Researcher: The target is Late expression factor 11 from Alphabaculovirus, possibly a single domain of it: MWLFKYGSHNINVYYLNQYYFFKSDEIKLLGSKIKNLHKYRTMRTILNEHEHIDVDHVLVYLNCFTDTEDIQNFILTKVYDVILNKKTY

The starting binder is a nanobody: QVQLQESGGGLVQAGGSLTLSCAVSGLTDDILSLGWFRQAPGKEREFVAAILLISGRTYYTDSVKGRFTISRDNAKNTVFLQMNSLKPEDTAVYYCAAADLYGGISAWDRGEADYWGQGTQVTVSS

How does it sit?

Modeller: These structures and changes in binding all come from prediction, not experiment. Numbering is sequential along each chain, with no antibody scheme. In CDR1, Asp29 forms a salt bridge with target Lys39. CDR2 lies against target Asp56, Leu59 and Val60 and reaches Gln18 and Tyr19. CDR3 spreads across the target's Lys39 to Met43 helical stretch, Ile53, Asp54, His57, Tyr19 and Phe21.

Researcher: What happens with L32I and Y59W together?

Modeller: Binder Leu32 rests on target Asp56, while Tyr59 hydrogen-bonds to it and touches Gln18 and Tyr19. The pair is predicted to be deleterious, so the start remains the working design. The variant has no reliable placement, and neither mutation can be singled out.

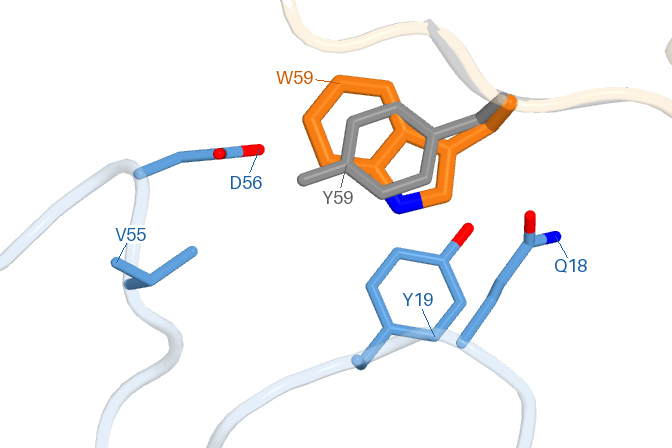
Y59W overlaid on the earlier pose, with the old side chain gray, the new one orange and target Gln18, Tyr19, Val55 and Asp56 blue. Dashes in these pictures mark polar contacts in a single prediction; a bond that most other predictions lack is treated as absent in the text.

Researcher: And Y59V, replacing that same tyrosine?

Modeller: This is predicted to be neutral, and Tyr59 stays. Valine still meets target Gln18 and Tyr19 without the Asp56 hydrogen bond, while binder Gly104 gains a backbone bond to target His57. The ring and hydroxyl seem dispensable.

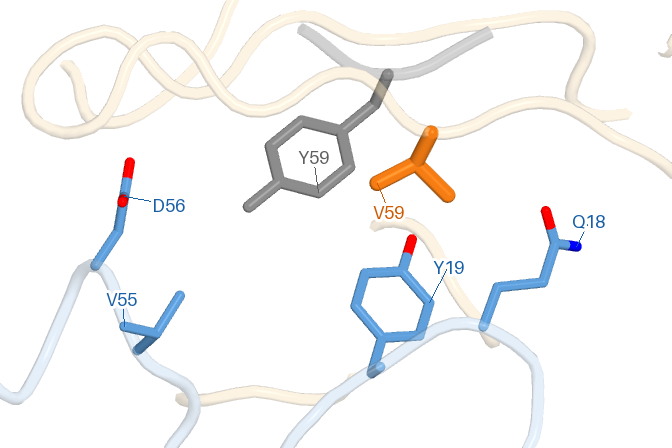
Y59V beside target Gln18, Tyr19 and Asp56.

Researcher: What about D30E in CDR1?

Modeller: Binder Asp30 only grazes target Lys39. The prediction is neutral, so nothing carries forward. Glutamate brushes target His38 instead, and binder Leu101 loses contact with Lys39. Keeping the charge at such a peripheral spot probably changes little.

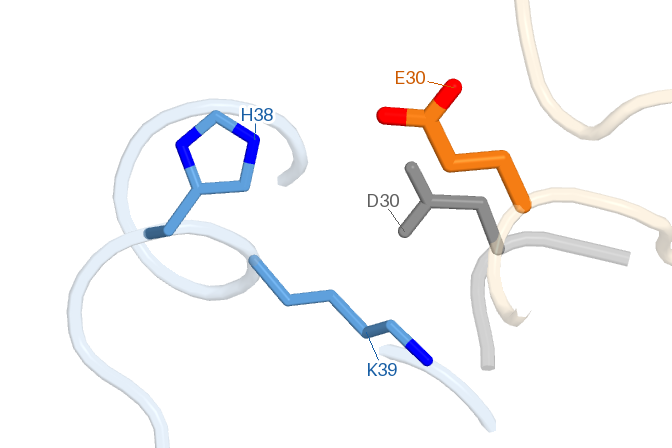
D30E near target His38 and Lys39.

Researcher: How do D29P and D109E fare together?

Modeller: Asp29 holds target Lys39 by a salt bridge and a backbone hydrogen bond; Asp109, in CDR3, lies against target Tyr19. Predicted binding is essentially unchanged, and neither is kept. Proline has no stable contact, while Glu109 adds a hydrogen bond to Tyr19. A loss and a gain may cancel, or both may be minor.

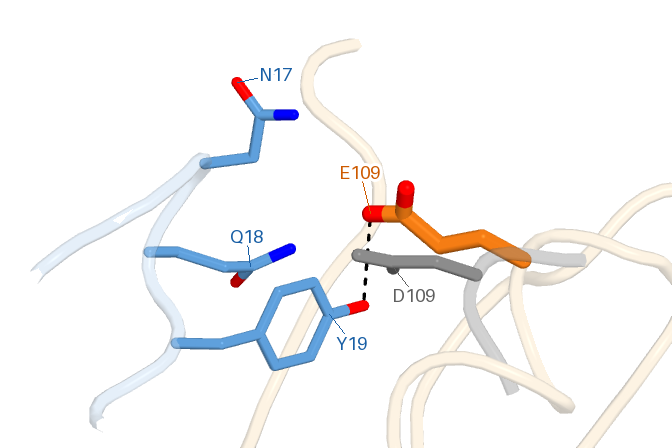
D109E near target Asn17, Gln18 and Tyr19, with the old binder overlaid on the new pose.

Researcher: Suppose D29Y alone replaces that partner of Lys39?

Modeller: It is predicted to be strongly deleterious and is dropped. No dependable pose emerges. Since the proline variant also lacks the salt bridge, lost charge is an incomplete explanation; tyrosine's bulk may be hard to accommodate.

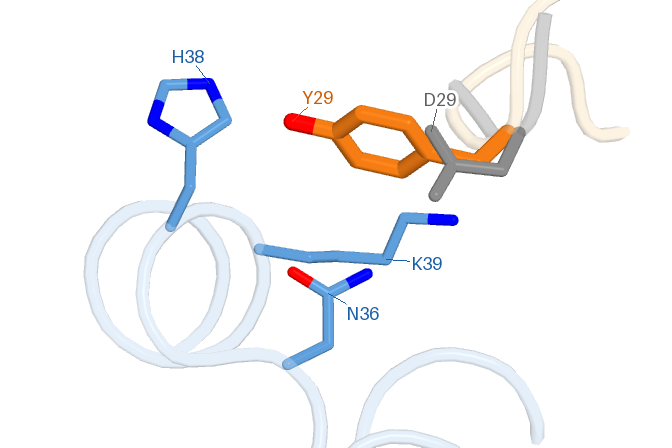
D29Y overlaid on the earlier pose near target Asn36, His38 and Lys39.

Researcher: What does R57T do in CDR2?

Modeller: Binder Arg57 leans on target Tyr20 and Tyr80. The mutation is predicted to be beneficial and enters the working design. Threonine only skims target Val55, Tyr80 and Ile83; binder Ile54 gains contact with Asp56, while Leu101 leaves Lys39 and Met43. Removing a long, charged side chain from a largely hydrophobic patch may let the loop settle.

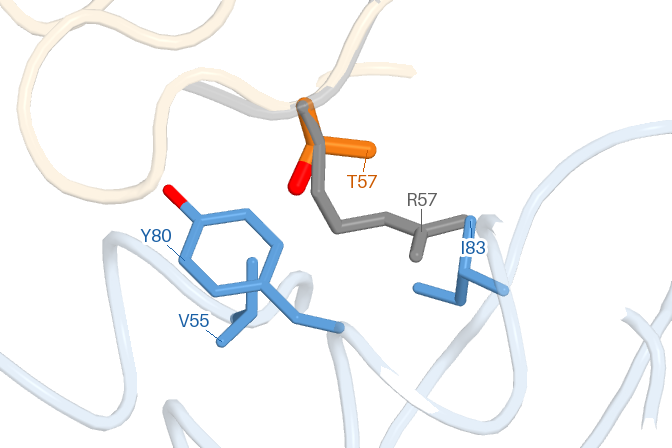
R57T near target Val55, Tyr80 and Ile83, with the old binder overlaid on the new pose.

Researcher: With Thr57 in place, what about Y59W by itself?

Modeller: Tyr59 now rests on target Gln18 and Tyr19. Tryptophan is predicted to be deleterious, so tyrosine stays. It touches the same residues, leaving the contacts uninformative. Given that valine is tolerated, the larger ring may simply fit less well.

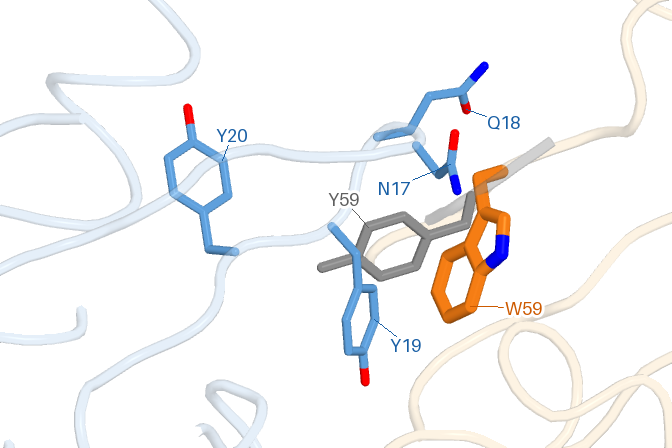
Y59W beside target Gln18, Tyr19 and Tyr20.

Researcher: And I54L combined with D100E?

Modeller: Binder Ile54 sits against target Asp56 and Leu59, with a backbone hydrogen bond to Asp56; Asp100 has no lasting contact. The prediction is deleterious, and both are discarded. Leucine keeps those interactions and Glu100 stays unengaged, but binder Leu32, Ile105 and Asp109 lose packing against target Asp56, Asp54 and Tyr19, respectively. Either mutation could be shifting the loops.

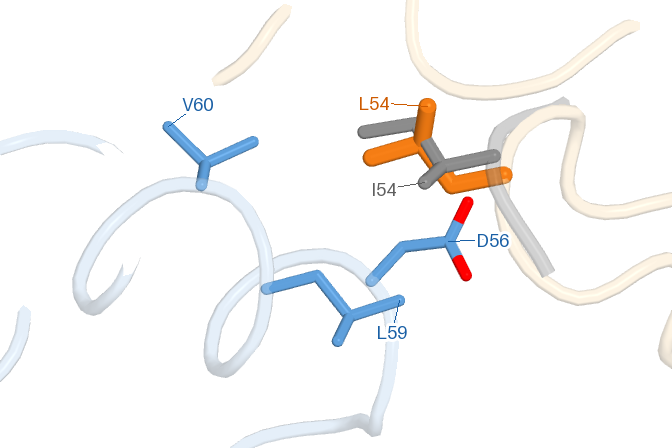
I54L against target Asp56, Leu59 and Val60.

Researcher: What if I54P replaces that isoleucine on Asp56 and Leu59?

Modeller: A strongly deleterious effect is predicted, so Ile54 remains. The variant cannot be placed with confidence. Proline restricts the backbone and lacks an amide hydrogen, which could disrupt the loop's hydrogen bonding to target Asp56.

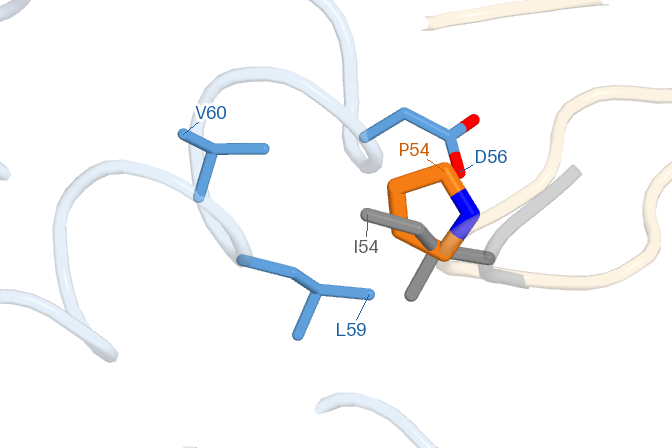
I54P beside target Asp56, Leu59 and Val60.

Researcher: How about G104I in CDR3?

Modeller: Binder Gly104 hardly reaches target Asp54 and His57. Isoleucine is predicted to be beneficial and joins Thr57 in the working design. It nestles against target His50, Ile53 and His57, while binder Leu101 regains Lys39 and Asp109 hydrogen-bonds to Tyr19. It probably fills space that glycine leaves empty, burying nonpolar surface against the isoleucine and histidine rings.

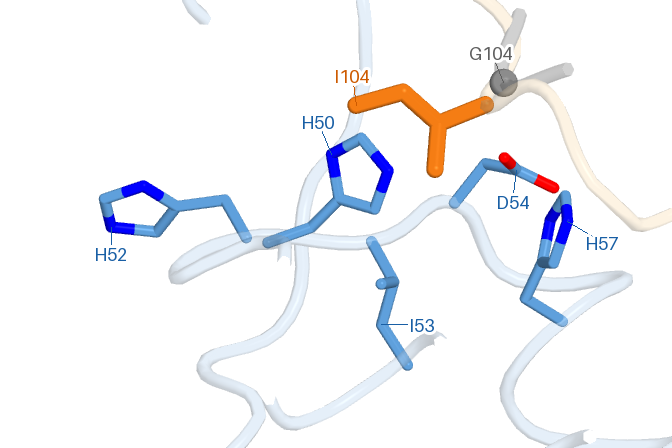
G104I among target His50, Ile53, Asp54 and His57.

Researcher: And S106L, a little further along?

Modeller: Binder Ser106 lies against target Tyr19 and Phe21. The variant is predicted to be deleterious and is set aside. Leucine meets the same rings, so the contacts offer no explanation. There may be little room for extra bulk, even beside aromatic neighbours.

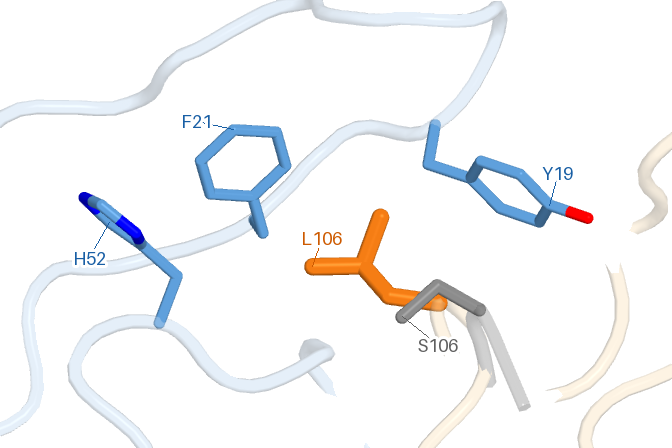
S106L near target Tyr19, Phe21 and His52.

Researcher: What is the effect of L53Y in CDR2?

Modeller: Binder Leu53 hydrogen-bonds to target Asp56 through its backbone. Tyrosine is predicted to be strongly deleterious, and leucine stays. That bond survives, but backbone bonds from binder Tyr60 to target Gln18 and from Gly103 to His57 disappear. The ring may disturb how the binder's loops fit together.

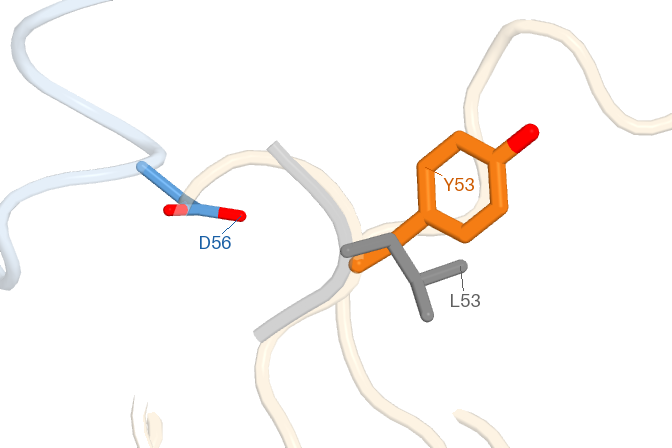
L53Y beside target Asp56.

Researcher: What about Y102R with S106P?

Modeller: Binder Tyr102 covers target Thr42 and Ile46, and Ser106 touches Tyr19 and Phe21. Together they are predicted to be strongly deleterious; neither is retained. Arginine only grazes Thr42, Ile46 and Glu49, and proline keeps just Phe21. Backbone bonds from binder Gly103 to target His57 and Ile105 to Asp54 also go. Lost aromatic packing, a distorted CDR3 or both could be responsible.

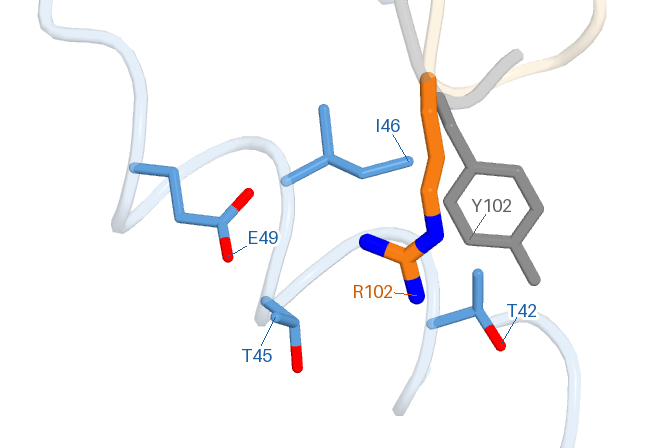
Y102R near target Thr42, Ile46 and Glu49.

Researcher: And I104T with D109L?

Modeller: Ile104 contacts target His50, Ile53 and His57, while Asp109 both touches and hydrogen-bonds to Tyr19. This pairing is predicted to be deleterious, leaving the working design as it is. Threonine loses Ile53, and leucine touches Tyr19 without bonding, though binder Ser106 picks up a bond there. Binder Tyr59 and Tyr60 also release Gln18. Less nonpolar filling and a lost polar partner are both plausible causes.

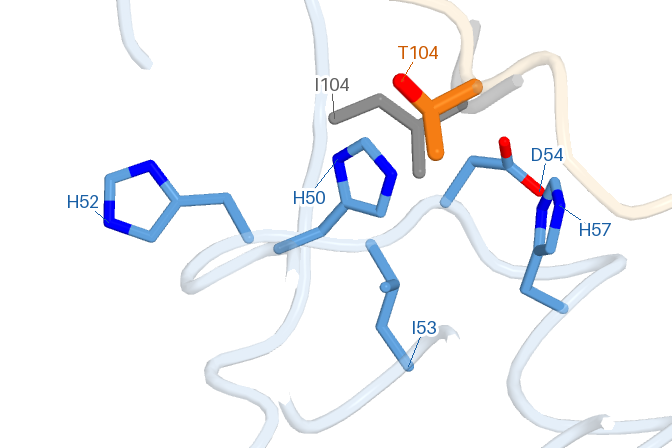
I104T among target His50, Ile53 and His57.

Researcher: How does T57I with D109N compare?

Modeller: Binder Thr57 just brushes target Val55, and Asp109 has its packing and hydrogen bond at Tyr19. The combination is predicted to be beneficial, and both enter the working design. Ile57 rests on target Ile83, Asn109 preserves the Tyr19 interactions, and framework Lys65 gains a hydrogen bond to target Gln18. Hydrophobic packing at Ile83 is a plausible contributor, but the mutations' shares cannot be separated.

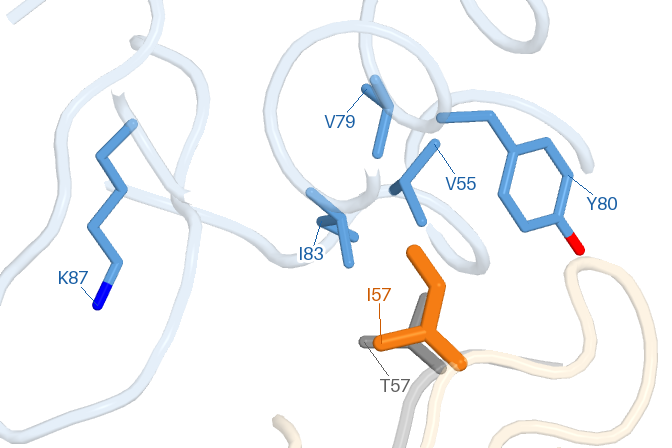
T57I near target Val55, Tyr80 and Ile83.

Researcher: What happens with I54K?

Modeller: Ile54 still contacts target Asp56 and Leu59 and makes its backbone bond. Lysine is predicted to be strongly deleterious and is not adopted. No trustworthy pose results. Despite the nearby aspartate, a charged side chain probably suits the nonpolar Leu59 surface poorly.

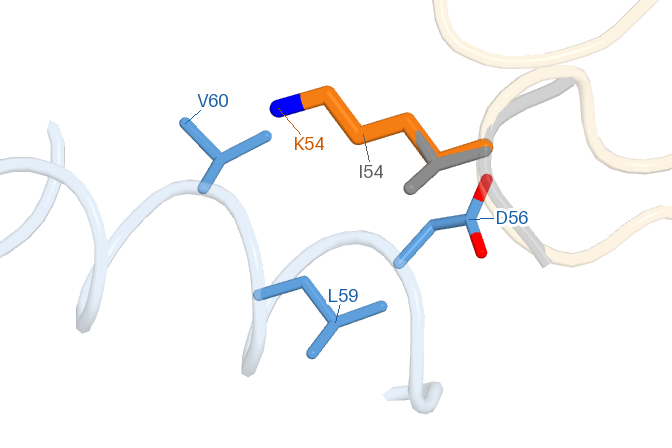
I54K overlaid on the earlier pose beside target Asp56, Leu59 and Val60.

Researcher: And L52K together with Y59W?

Modeller: Binder Leu52 rests on target Asp56, and Tyr59 on Gln18 and Tyr19. The prediction is strongly deleterious, so both are left out. Lysine forms a salt bridge with target Asp54, but tryptophan loses Gln18, and binder Leu32, Ile54 and Leu101 lose Asp56, Leu59 and Lys39, respectively. Tryptophan is already unfavorable alone, so lysine's share is uncertain; the salt bridge does not rescue the variant.

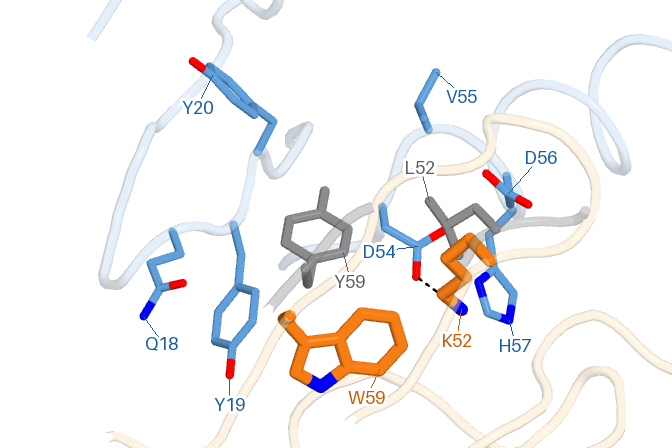
L52K and Y59W near target Gln18, Tyr19, Asp54 and Asp56.

Researcher: Which design comes out best overall?

Modeller: The one carrying R57I, G104I and D109N, predicted to bind far better than the start, with a confidently modelled interface: QVQLQESGGGLVQAGGSLTLSCAVSGLTDDILSLGWFRQAPGKEREFVAAILLISGITYYTDSVKGRFTISRDNAKNTVFLQMNSLKPEDTAVYYCAAADLYGIISAWNRGEADYWGQGTQVTVSS

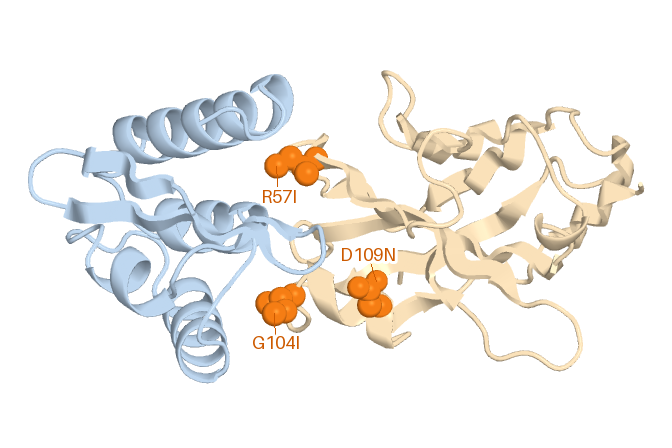
The final complex, with the target pale blue, the binder pale orange and side chains that differ from the start as orange spheres.

Researcher: What does this target want from a binder?

Modeller: The predictions favor keeping the backbone hydrogen bonds around target Asp54, Asp56 and His57. Binder Leu53, Ile54 and Ser55 bond to Asp56, Leu101 and Gly103 to His57, and Ile105 to Asp54.

Around these, they favor fitted hydrophobic side chains: isoleucine at binder 104 for target His50, Ile53 and His57, isoleucine at 54 for Leu59, and a compact, uncharged residue at 57, with isoleucine reaching Ile83. The best design also keeps Leu32 and Leu52 on Asp56 and Tyr102 over Thr42 and Ile46. Near target Tyr19, the predictions lean toward a small residue at binder 106, nothing larger than tyrosine at 59, and a hydrogen-bonding side chain at 109, although 109 never changes alone.

They disfavor tyrosine at binder 29 or 53, tryptophan at 59, leucine at 106, and proline or lysine at 54. The target's aspartates may look inviting for positive charge, but neither variant that puts lysine beside them is predicted to improve binding.